# Mutating a minibinder against a Chitinophaga lipocalin-like protein

The target was a lipocalin-like domain-containing protein from Chitinophaga.

Target sequence: MKKLLFSAAVAALFFTACKKDDDNSNKGSFTVNGKTYVTNYGYESIDASEGNGWGDIAFFSDNLTTLNSETYTGTVHYVDLGIDTLIDGATYTYLSSGDASYDKTKNFYYAEVEANMKLVNGSWVSSADEVELYSPNSGTVTVKKSGSDYTVSYNLKYDDNVTVTGSYSGTLSKE

Starting binder: MLKDFKNNKAGGRILLFLAKIFSEKLESFKKLYNKGEVSEEEVEEFMERKKEKREGMEKYFKK

Predicted structure:
Amino acid sequence: MKKLLFSAAVAALFFTACKKDDDNSNKGSFTVNGKTYVTNYGYESIDASEGNGWGDIAFFSDNLTTLNSETYTGTVHYVDLGIDTLIDGATYTYLSSGDASYDKTKNFYYAEVEANMKLVNGSWVSSADEVELYSPNSGTVTVKKSGSDYTVSYNLKYDDNVTVTGSYSGTLSKE
Amino acid sequence: MLKDFKNNKAGGRILLFLAKIFSEKLESFKKLYNKGEVSEEEVEEFMERKKEKREGMEKYFKK
């Protein structure tokens, strides 16, 4: 009877996977310190008429169009990438926008990663499980475009060998 | 500059959200400094880590 119970457990796992076909699919996530955080809301603020160091894209756990920043209580995760172009098929490497070699077609200049950021009634509250990363040592951002959809992948390395890997696939709301 | 973030309506929702959180974290850090719980060297390191974000937002407010 152990064989039947084992087979039923395996069938249940497959059955559970099949039932998720109709549920909300994740558009994006990132992994840091062995934990994965879902970021289904993508945003873009790039103006080609501005100089270097003005553009960014961001992936959030929450919909910023409905989140009331003065009253929200909950947990937010996000990645904010400083990037001045989104070229189909490009891979960008990290370089400060003040570096003389900075090239907006080849480099991204900033990467902020937040996990477990706690808000209570609109106010940030420090907690031990919050991850805060601001200045990578190195990294890559890869961009693909298909119509109005983007696929963005990123791999970031921070101090103390902390690595962030993530992706987002979907539209980017203009902000 | 952080006060300007709270009063400025010219940015997108991303910029305003991030500016609010940055302001609150900076105020929290200033409280630790005023209590003597962080050194002047730690303040300088904190400010340097945030430099590109601070400078990016200053450019925004000069529009």

All structures and binding effects described here were predicted by computation, not measured in a laboratory.

## 1. L18P/K53L/K59R

As a variant of the starting binder, L18P/K53L/K59R was predicted to bind more weakly. No reliable pose emerged. Binder Leu18 had rested on target Phe60 and Tyr78, Lys53 had paired with target Glu112, and Lys59 had touched target Trp54. Proline may have disrupted the second helix. The starting binder remained the current lead.

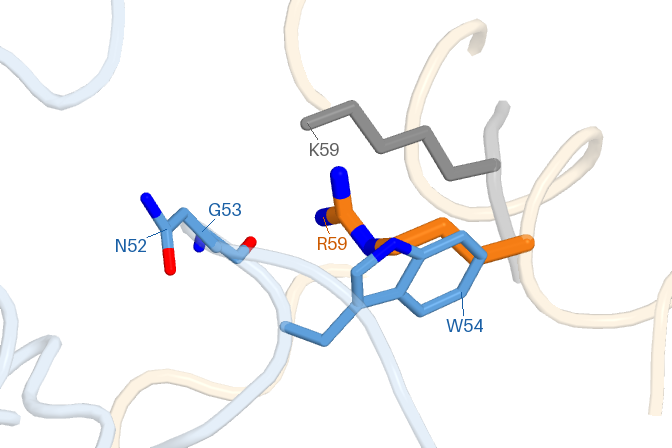
K59R, overlaid on the earlier pose near target Asn52, Gly53 and Trp54, with the old side chain gray, the new one orange and target residues blue. Only one of the repeated predictions is pictured each time, with dashes for its possible hydrogen bonds; the text counts only contacts that most of the models share.

## 2. I14L/K25Y/R49A

I14L/K25Y/R49A was expected to weaken binding. This candidate could not be placed with confidence either. Binder Ile14 had occupied a largely hydrophobic patch, while Arg49 had only grazed the target. Binder Lys25 had formed salt bridges with target Glu114, Glu130 and Glu132, a role that neutral tyrosine cannot fill.

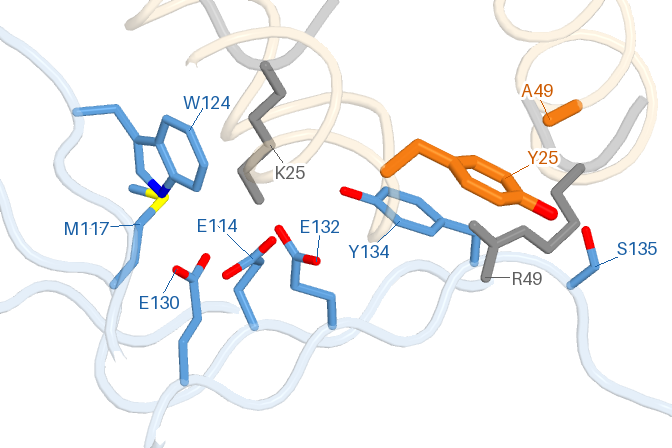
K25Y and R49A, overlaid on the earlier pose near target Glu114, Glu130, Glu132 and Tyr134.

## 3. K50R/Y60K

The K50R/Y60K candidate was modelled as a far stronger binder than the current lead. In the third helix, binder Arg50 kept the packing against target Tyr134 and added a salt bridge to Glu132. Binder Tyr60 had merely brushed target Trp54, whereas lysine lay against it, hydrogen-bonded to its backbone and paired with target Asp56. Both mutations brought positive charge to carboxylates, a plausible source of the gain, and both were carried forward.

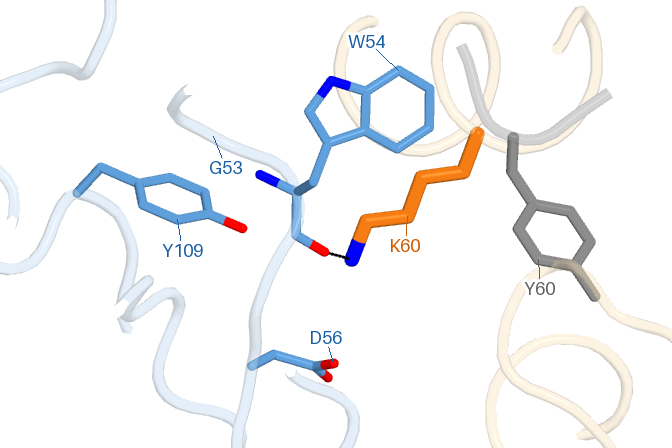
Y60K beside target Trp54 and Asp56.

## 4. G11H/R13N/K60L

With G11H/R13N/K60L, the binder was predicted to hold the target less strongly. Binder His11 found no lasting partner. Binder Arg13 had reached the backbone of target Leu64 and Leu67, but the shorter asparagine only skimmed target Glu175. Binder Leu60 still touched target Trp54, without the hydrogen bond or the salt bridge to Asp56. These polar losses probably contributed.

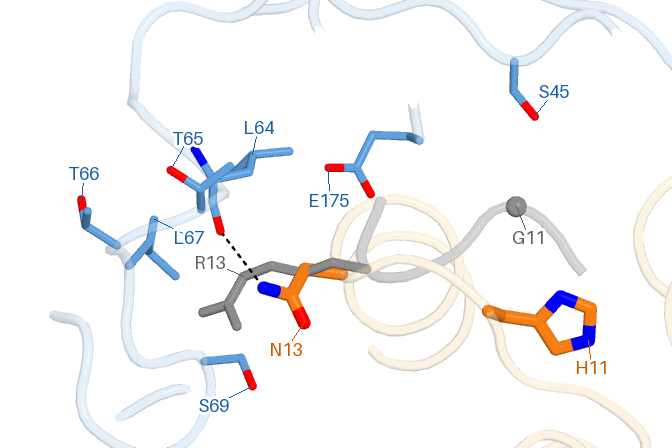
R13N and G11H near target Leu64, Thr65, Leu67 and Glu175.

## 5. M1R/F22G/S28H

Per the model, M1R/F22G/S28H probably lowered affinity. Binder position 1 stayed off the interface, and His28 actually extended the contact from target Trp124 to Ser126. Binder Phe22 had scarcely met the target, but glycine in its place may have loosened the second helix. Consistent with this, neighbouring Ile21 lost its contact with target Leu119.

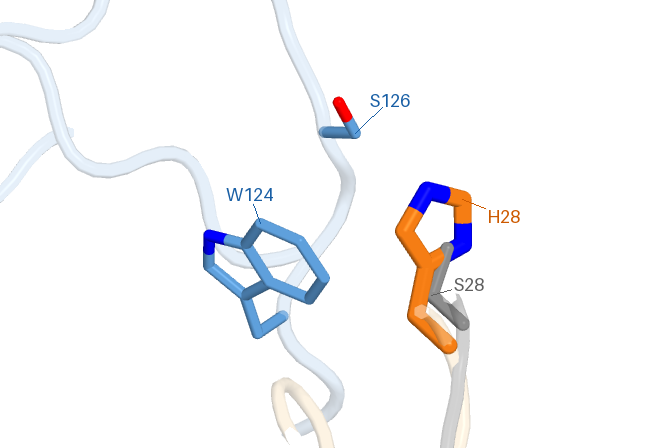
S28H beside target Trp124 and Ser126.

## 6. K25F/R50K/K60A

Relative to the current lead, K25F/R50K/K60A was a far weaker binder in the prediction. It had no dependable pose. The mutations removed the charge facing the target's glutamate cluster, reversed K50R and cut away the side chain paired with target Asp56. Disturbing these charged sites together was the likely cause.

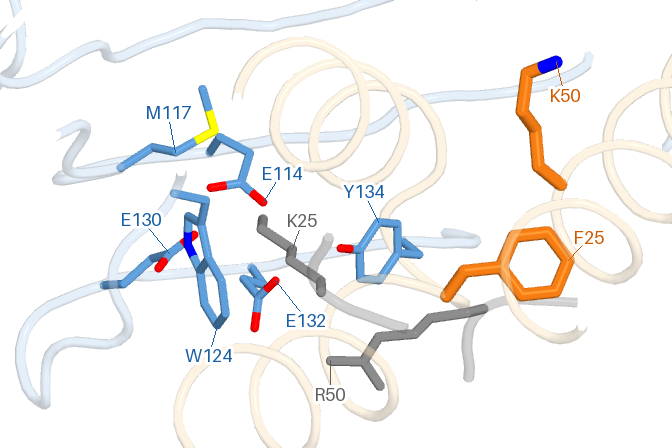
K25F and R50K, overlaid on the earlier pose near target Glu114, Glu130, Glu132 and Tyr134.

## 7. E24N/K53L/K59R

E24N/K53L/K59R was expected to weaken binding greatly. Binder Asn24 kept the hydrogen bond to the backbone of target Trp124 but no longer packed on Ser123. Binder Leu53 retained only target Tyr110, giving up lysine's links to Tyr78, Glu112 and Tyr134. Binder Arg59 lost the hydrogen bond to the backbone of target Asn52, and binder Ile14 and Leu18 drew away from target Phe60. No single loss could be blamed.

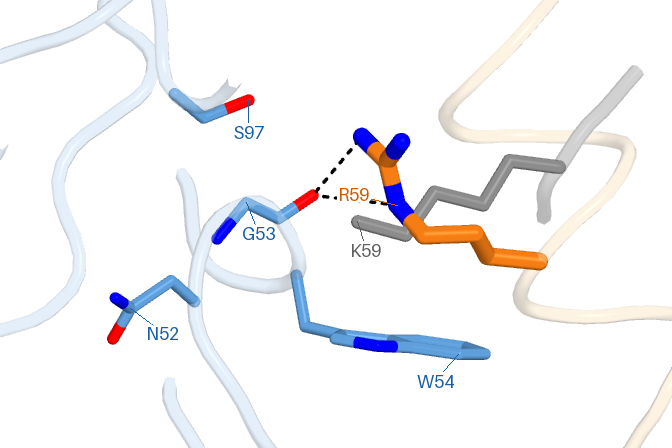
K59R near target Asn52, Gly53 and Trp54.

## 8. E52D/K53L/G56I

The E52D/K53L/G56I candidate was computed to bind more strongly than the current lead. Binder Asp52 preserved glutamate's hydrogen bonds to target Tyr94 and Ser135. Binder Leu53 gave up the salt bridge to target Glu112 but packed on Tyr110 and Tyr134. Binder Ile56 reached target Tyr109 and Tyr110, where glycine had offered nothing.

Covering these rings with aliphatic side chains may have outweighed the lost charge pair. K53L had also appeared in poorer candidates, so its value may have depended on the accompanying mutations. This candidate became the current lead.

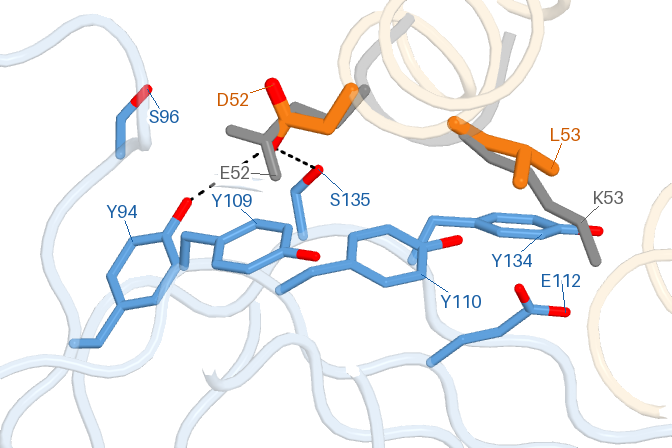
E52D and K53L near target Tyr94, Tyr110, Glu112, Tyr134 and Ser135.

## 9. I14L/F17Y/D52N

Once mutated by I14L/F17Y/D52N, the binder was predicted to bind far less strongly. Its position on the target was uncertain. Binder Phe17 had sat among target Phe60, Leu64, Leu67, Tyr78, Met117 and Leu119, where an added hydroxyl could be costly to bury. The altered branching at binder position 14, beside target Tyr43, and the lost charge at position 52 might also have mattered.

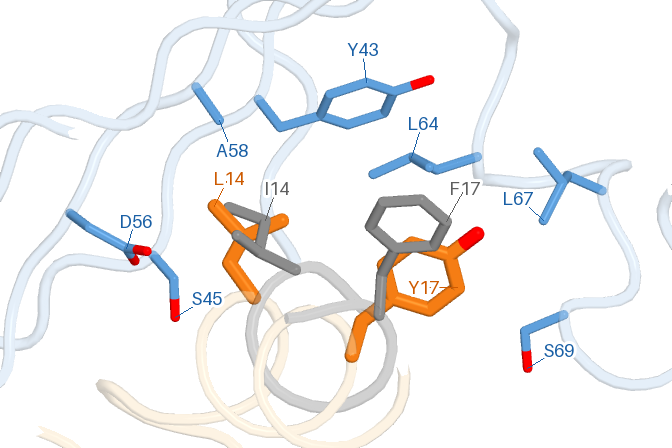
I14L and F17Y near target Tyr43, Ala58, Leu64 and Leu67.

## 10. I14R/K59V/K62N

According to the model, I14R/K59V/K62N probably lowered affinity sharply. Binder Arg14 gained a salt bridge to target Asp56, but also placed a charged side chain against Phe60 and Leu64, perhaps at a high cost in lost hydration. Binder Val59 still touched target Trp54 but could not replace lysine's hydrogen bond to the Asn52 backbone. Binder position 62 remained unengaged.

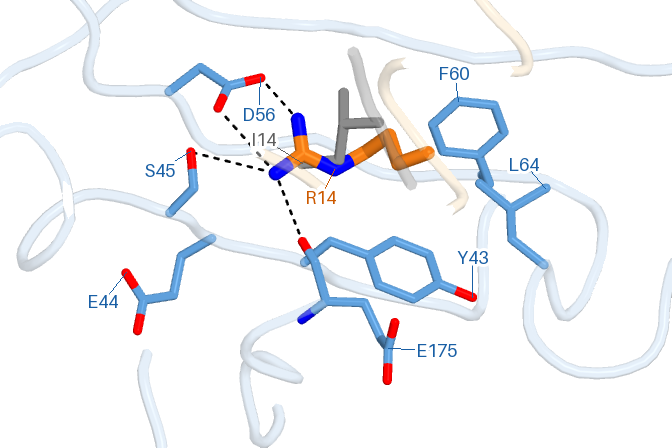
I14R among target Tyr43, Asp56, Phe60, Leu64 and Glu175.

## 11. F17Y/E24D/K25L

As a variant of the current lead, F17Y/E24D/K25L was predicted to be a much weaker binder. No trustworthy pose was found. The candidate again brought a hydroxyl to the hydrophobic site and removed the charge facing the target's glutamates. It also shortened binder Glu24, which had reached the backbone of target Trp124. Any of these could have contributed.

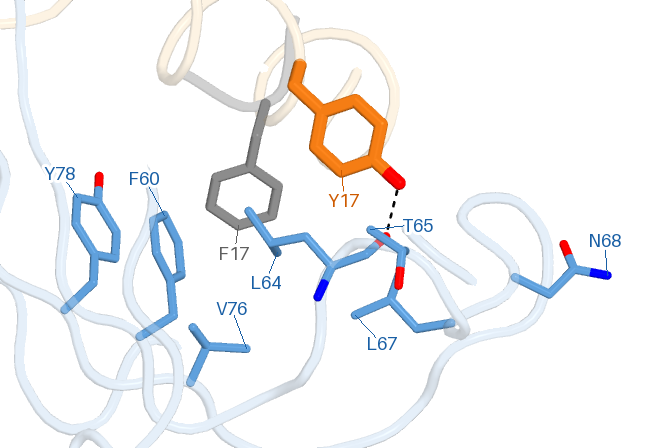
F17Y near target Phe60, Leu64, Leu67 and Tyr78.

## 12. G12N/L15I/S28F

G12N/L15I/S28F was expected to improve binding. In the loop before the second helix, binder Asn12 hydrogen-bonded to target Ser45 and packed on Glu175, which glycine had only grazed. Binder Ile15 brushed target Asp56. Binder Phe28 covered target Trp124 and Ser126, a reasonable pairing of aromatic rings, although histidine had touched the same residues in a poorer candidate. The mutations were carried forward together, their separate shares unknown.

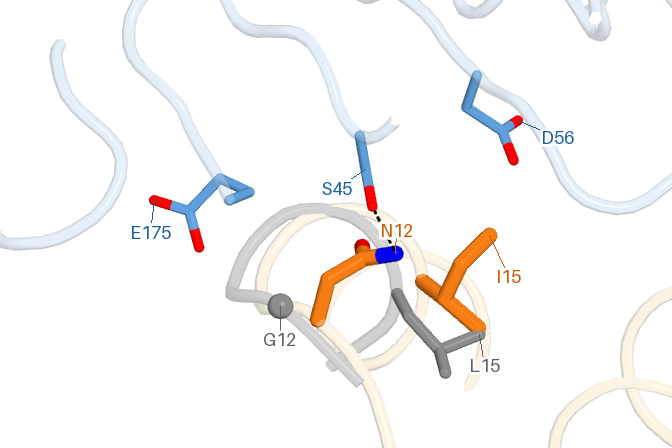
G12N and L15I near target Ser45, Asp56 and Glu175.

## 13. A10V/G11D/R49K

The A10V/G11D/R49K candidate differed little from the current lead in predicted binding. The binder's new loop residues hardly engaged the target. Binder Lys49 kept arginine's packing on target Tyr134 but lost its hydrogen bond to the Glu132 backbone. Gains and losses elsewhere may have cancelled, and the lead was retained.

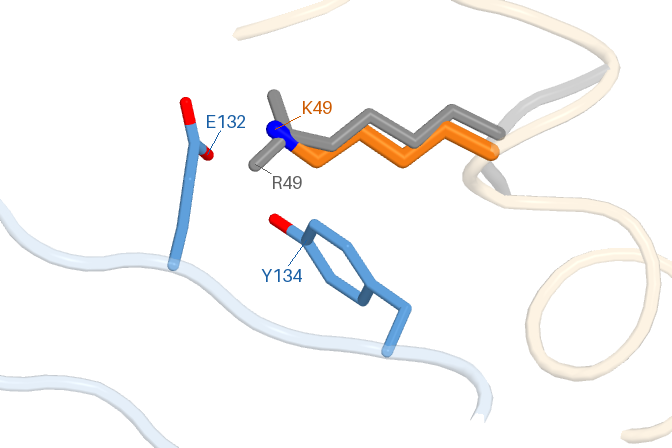
R49K beside target Glu132 and Tyr134.

## 14. R13F/R49H

With R13F/R49H, the binder was expected to bind much less strongly. Binder Phe13 packed on target Leu64, Thr65 and Glu175, but lacked arginine's hydrogen bond to Thr65 and salt bridge to Glu175. Binder His49 lost the contacts with target Glu132 and Tyr134, and bonded to Ser135 through its own backbone. Packing alone seemed a poor substitute for the arginines' polar interactions.

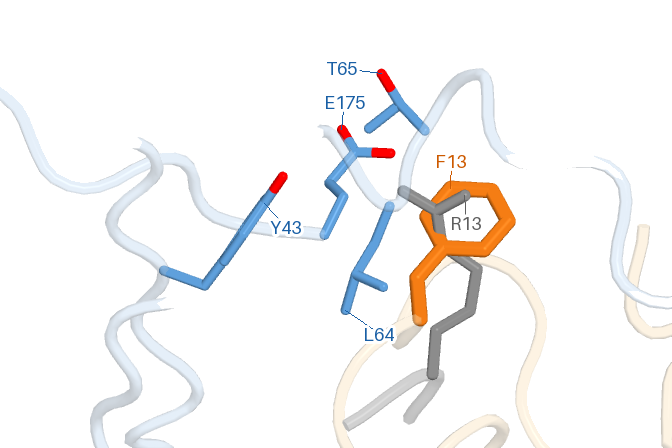
R13F near target Leu64, Thr65 and Glu175.

## 15. K30L/M47L/R54I

Per the model, K30L/M47L/R54I probably left affinity about where it was. None of these helical binder positions held a steady target contact before or after, so the hydrophobic replacements had nothing on the target to cover. The mutations were not kept.

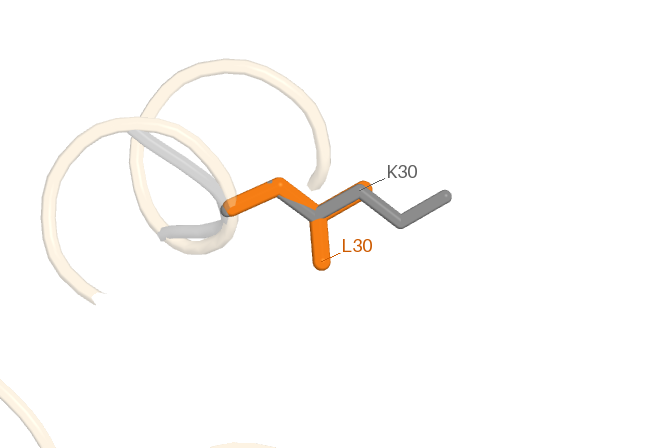
K30L, with no target residue near enough to be drawn.

## 16. N7K/N34E

Compared with the current lead, N7K/N34E was predicted to be about equally effective. Binder positions 7 and 34, in the first and second helices, stayed clear of the target. The new charges had no partners there, and the lead was unchanged.

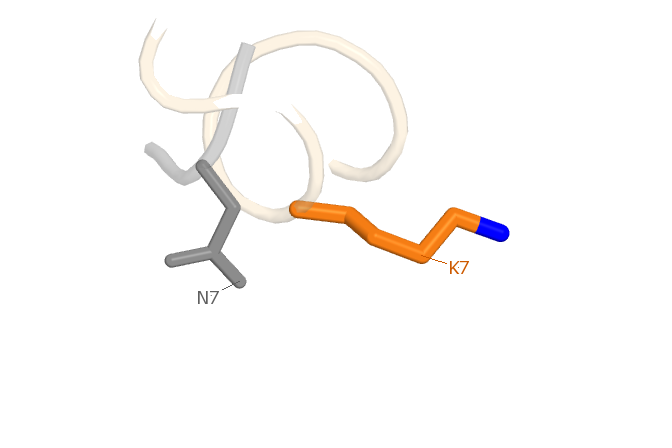
N7K, with no target residue within drawing range.

## 17. S23D/R49K

S23D/R49K was expected to leave binding essentially as it was. Binder position 23 remained out of contact. Binder Lys49 again lay on target Tyr134 without bonding to the Glu132 backbone, suggesting that this hydrogen bond was dispensable when a long, basic side chain remained. The lead was retained.

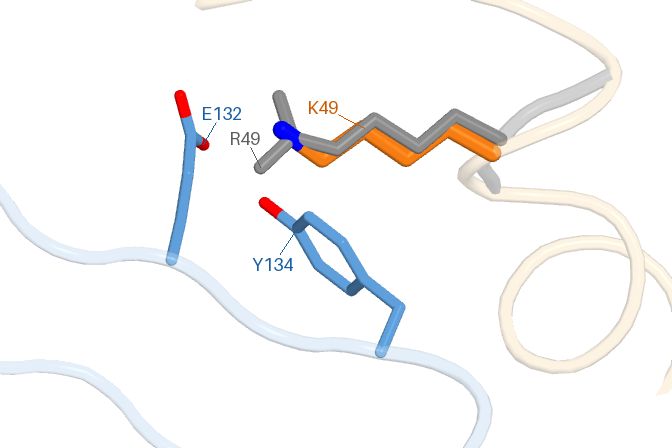
R49K near target Glu132 and Tyr134.

## 18. K6Y/F28T/R49H

The K6Y/F28T/R49H candidate was modelled as a weaker binder than the current lead. Binder Lys6 had packed on target Asn68 and hydrogen-bonded to its backbone, whereas tyrosine made no lasting contact. The smaller binder Thr28 kept target Trp124 but lost Ser126. Binder His49 preserved arginine's contacts this time, so the visible losses pointed toward the other mutations, though histidine's weaker charge could have counted too.

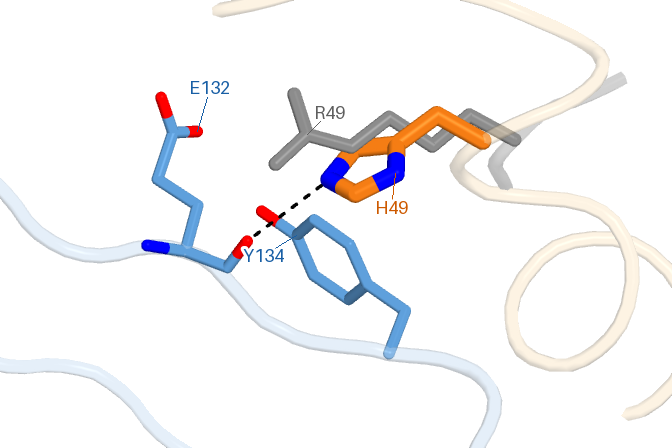
R49H beside target Glu132 and Tyr134.

## 19. L18Q/R49L

Mutated by L18Q/R49L, the binder was predicted to hold the target far less strongly. Binder Gln18 hydrogen-bonded to target Asp80 and Glu112 but gave up leucine's packing on Tyr78. Binder Leu49 stayed on target Tyr134, without a charge or the bond to the Glu132 backbone. The new hydrogen bonds apparently did not repay these losses.

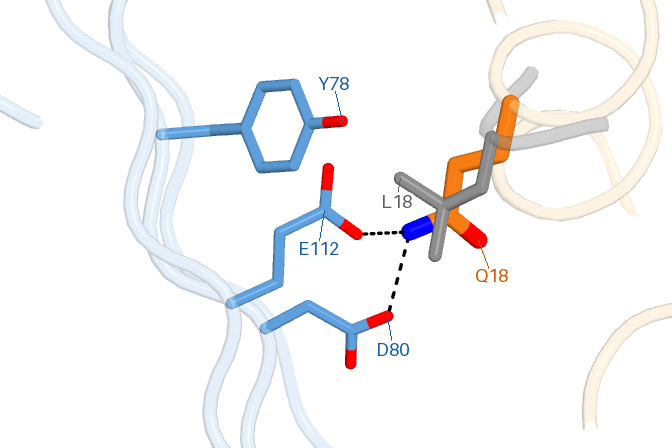
L18Q near target Tyr78, Asp80 and Glu112.

## The resulting binder

Candidate 12 was the best design overall, combining K50R/Y60K, E52D/K53L/G56I and G12N/L15I/S28F. Its interface was modelled with confidence, and its predicted binding was far stronger than that of the starting binder.

Final binder: MLKDFKNNKAGNRIILFLAKIFSEKLEFFKKLYNKGEVSEEEVEEFMERRKDLREIMEKKFKK

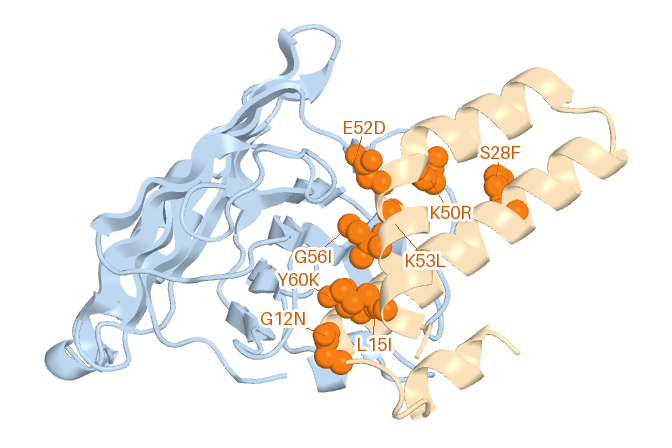
The whole final complex, with the target pale blue, the binder pale orange and the side chains that differ from the start shown as orange spheres.

## What this target wants

Most positions were changed only in combination, so these preferences are inferences. The predictions favored a hydrophobic stripe on the binder's second helix: Ile14 against target Tyr43 and Ala58, Phe17 among Phe60, Leu67, Met117 and Leu119, Leu18 on Tyr78, and Ile21 on Met117. They also favored nonpolar cover for exposed rings, with binder Phe28 on target Trp124, and binder Leu53 and Ile56 over target Tyr109, Tyr110 and Tyr134.

Around this packing, they favored long, basic side chains. Binder Arg13 paired with target Glu175, Lys25 with Glu114, Glu130 and Glu132, Arg50 with Glu132, and Lys60 with Asp56. Binder position 49 accepted arginine or lysine beside target Tyr134. Hydrogen bonds completed the fit, from binder Lys6, Asn12, Glu24, Asp52 and Lys59 to target Asn68, Ser45, Trp124, Ser135 and Asn52, respectively.

The predictions argued against neutral replacements at binder positions 13, 25, 49 and 60, polar groups in the hydrophobic stripe, and new proline or glycine in the second helix. Swapping side chains away from the interface otherwise offered little, and a new hydrogen bond or salt bridge did not guarantee a predicted gain.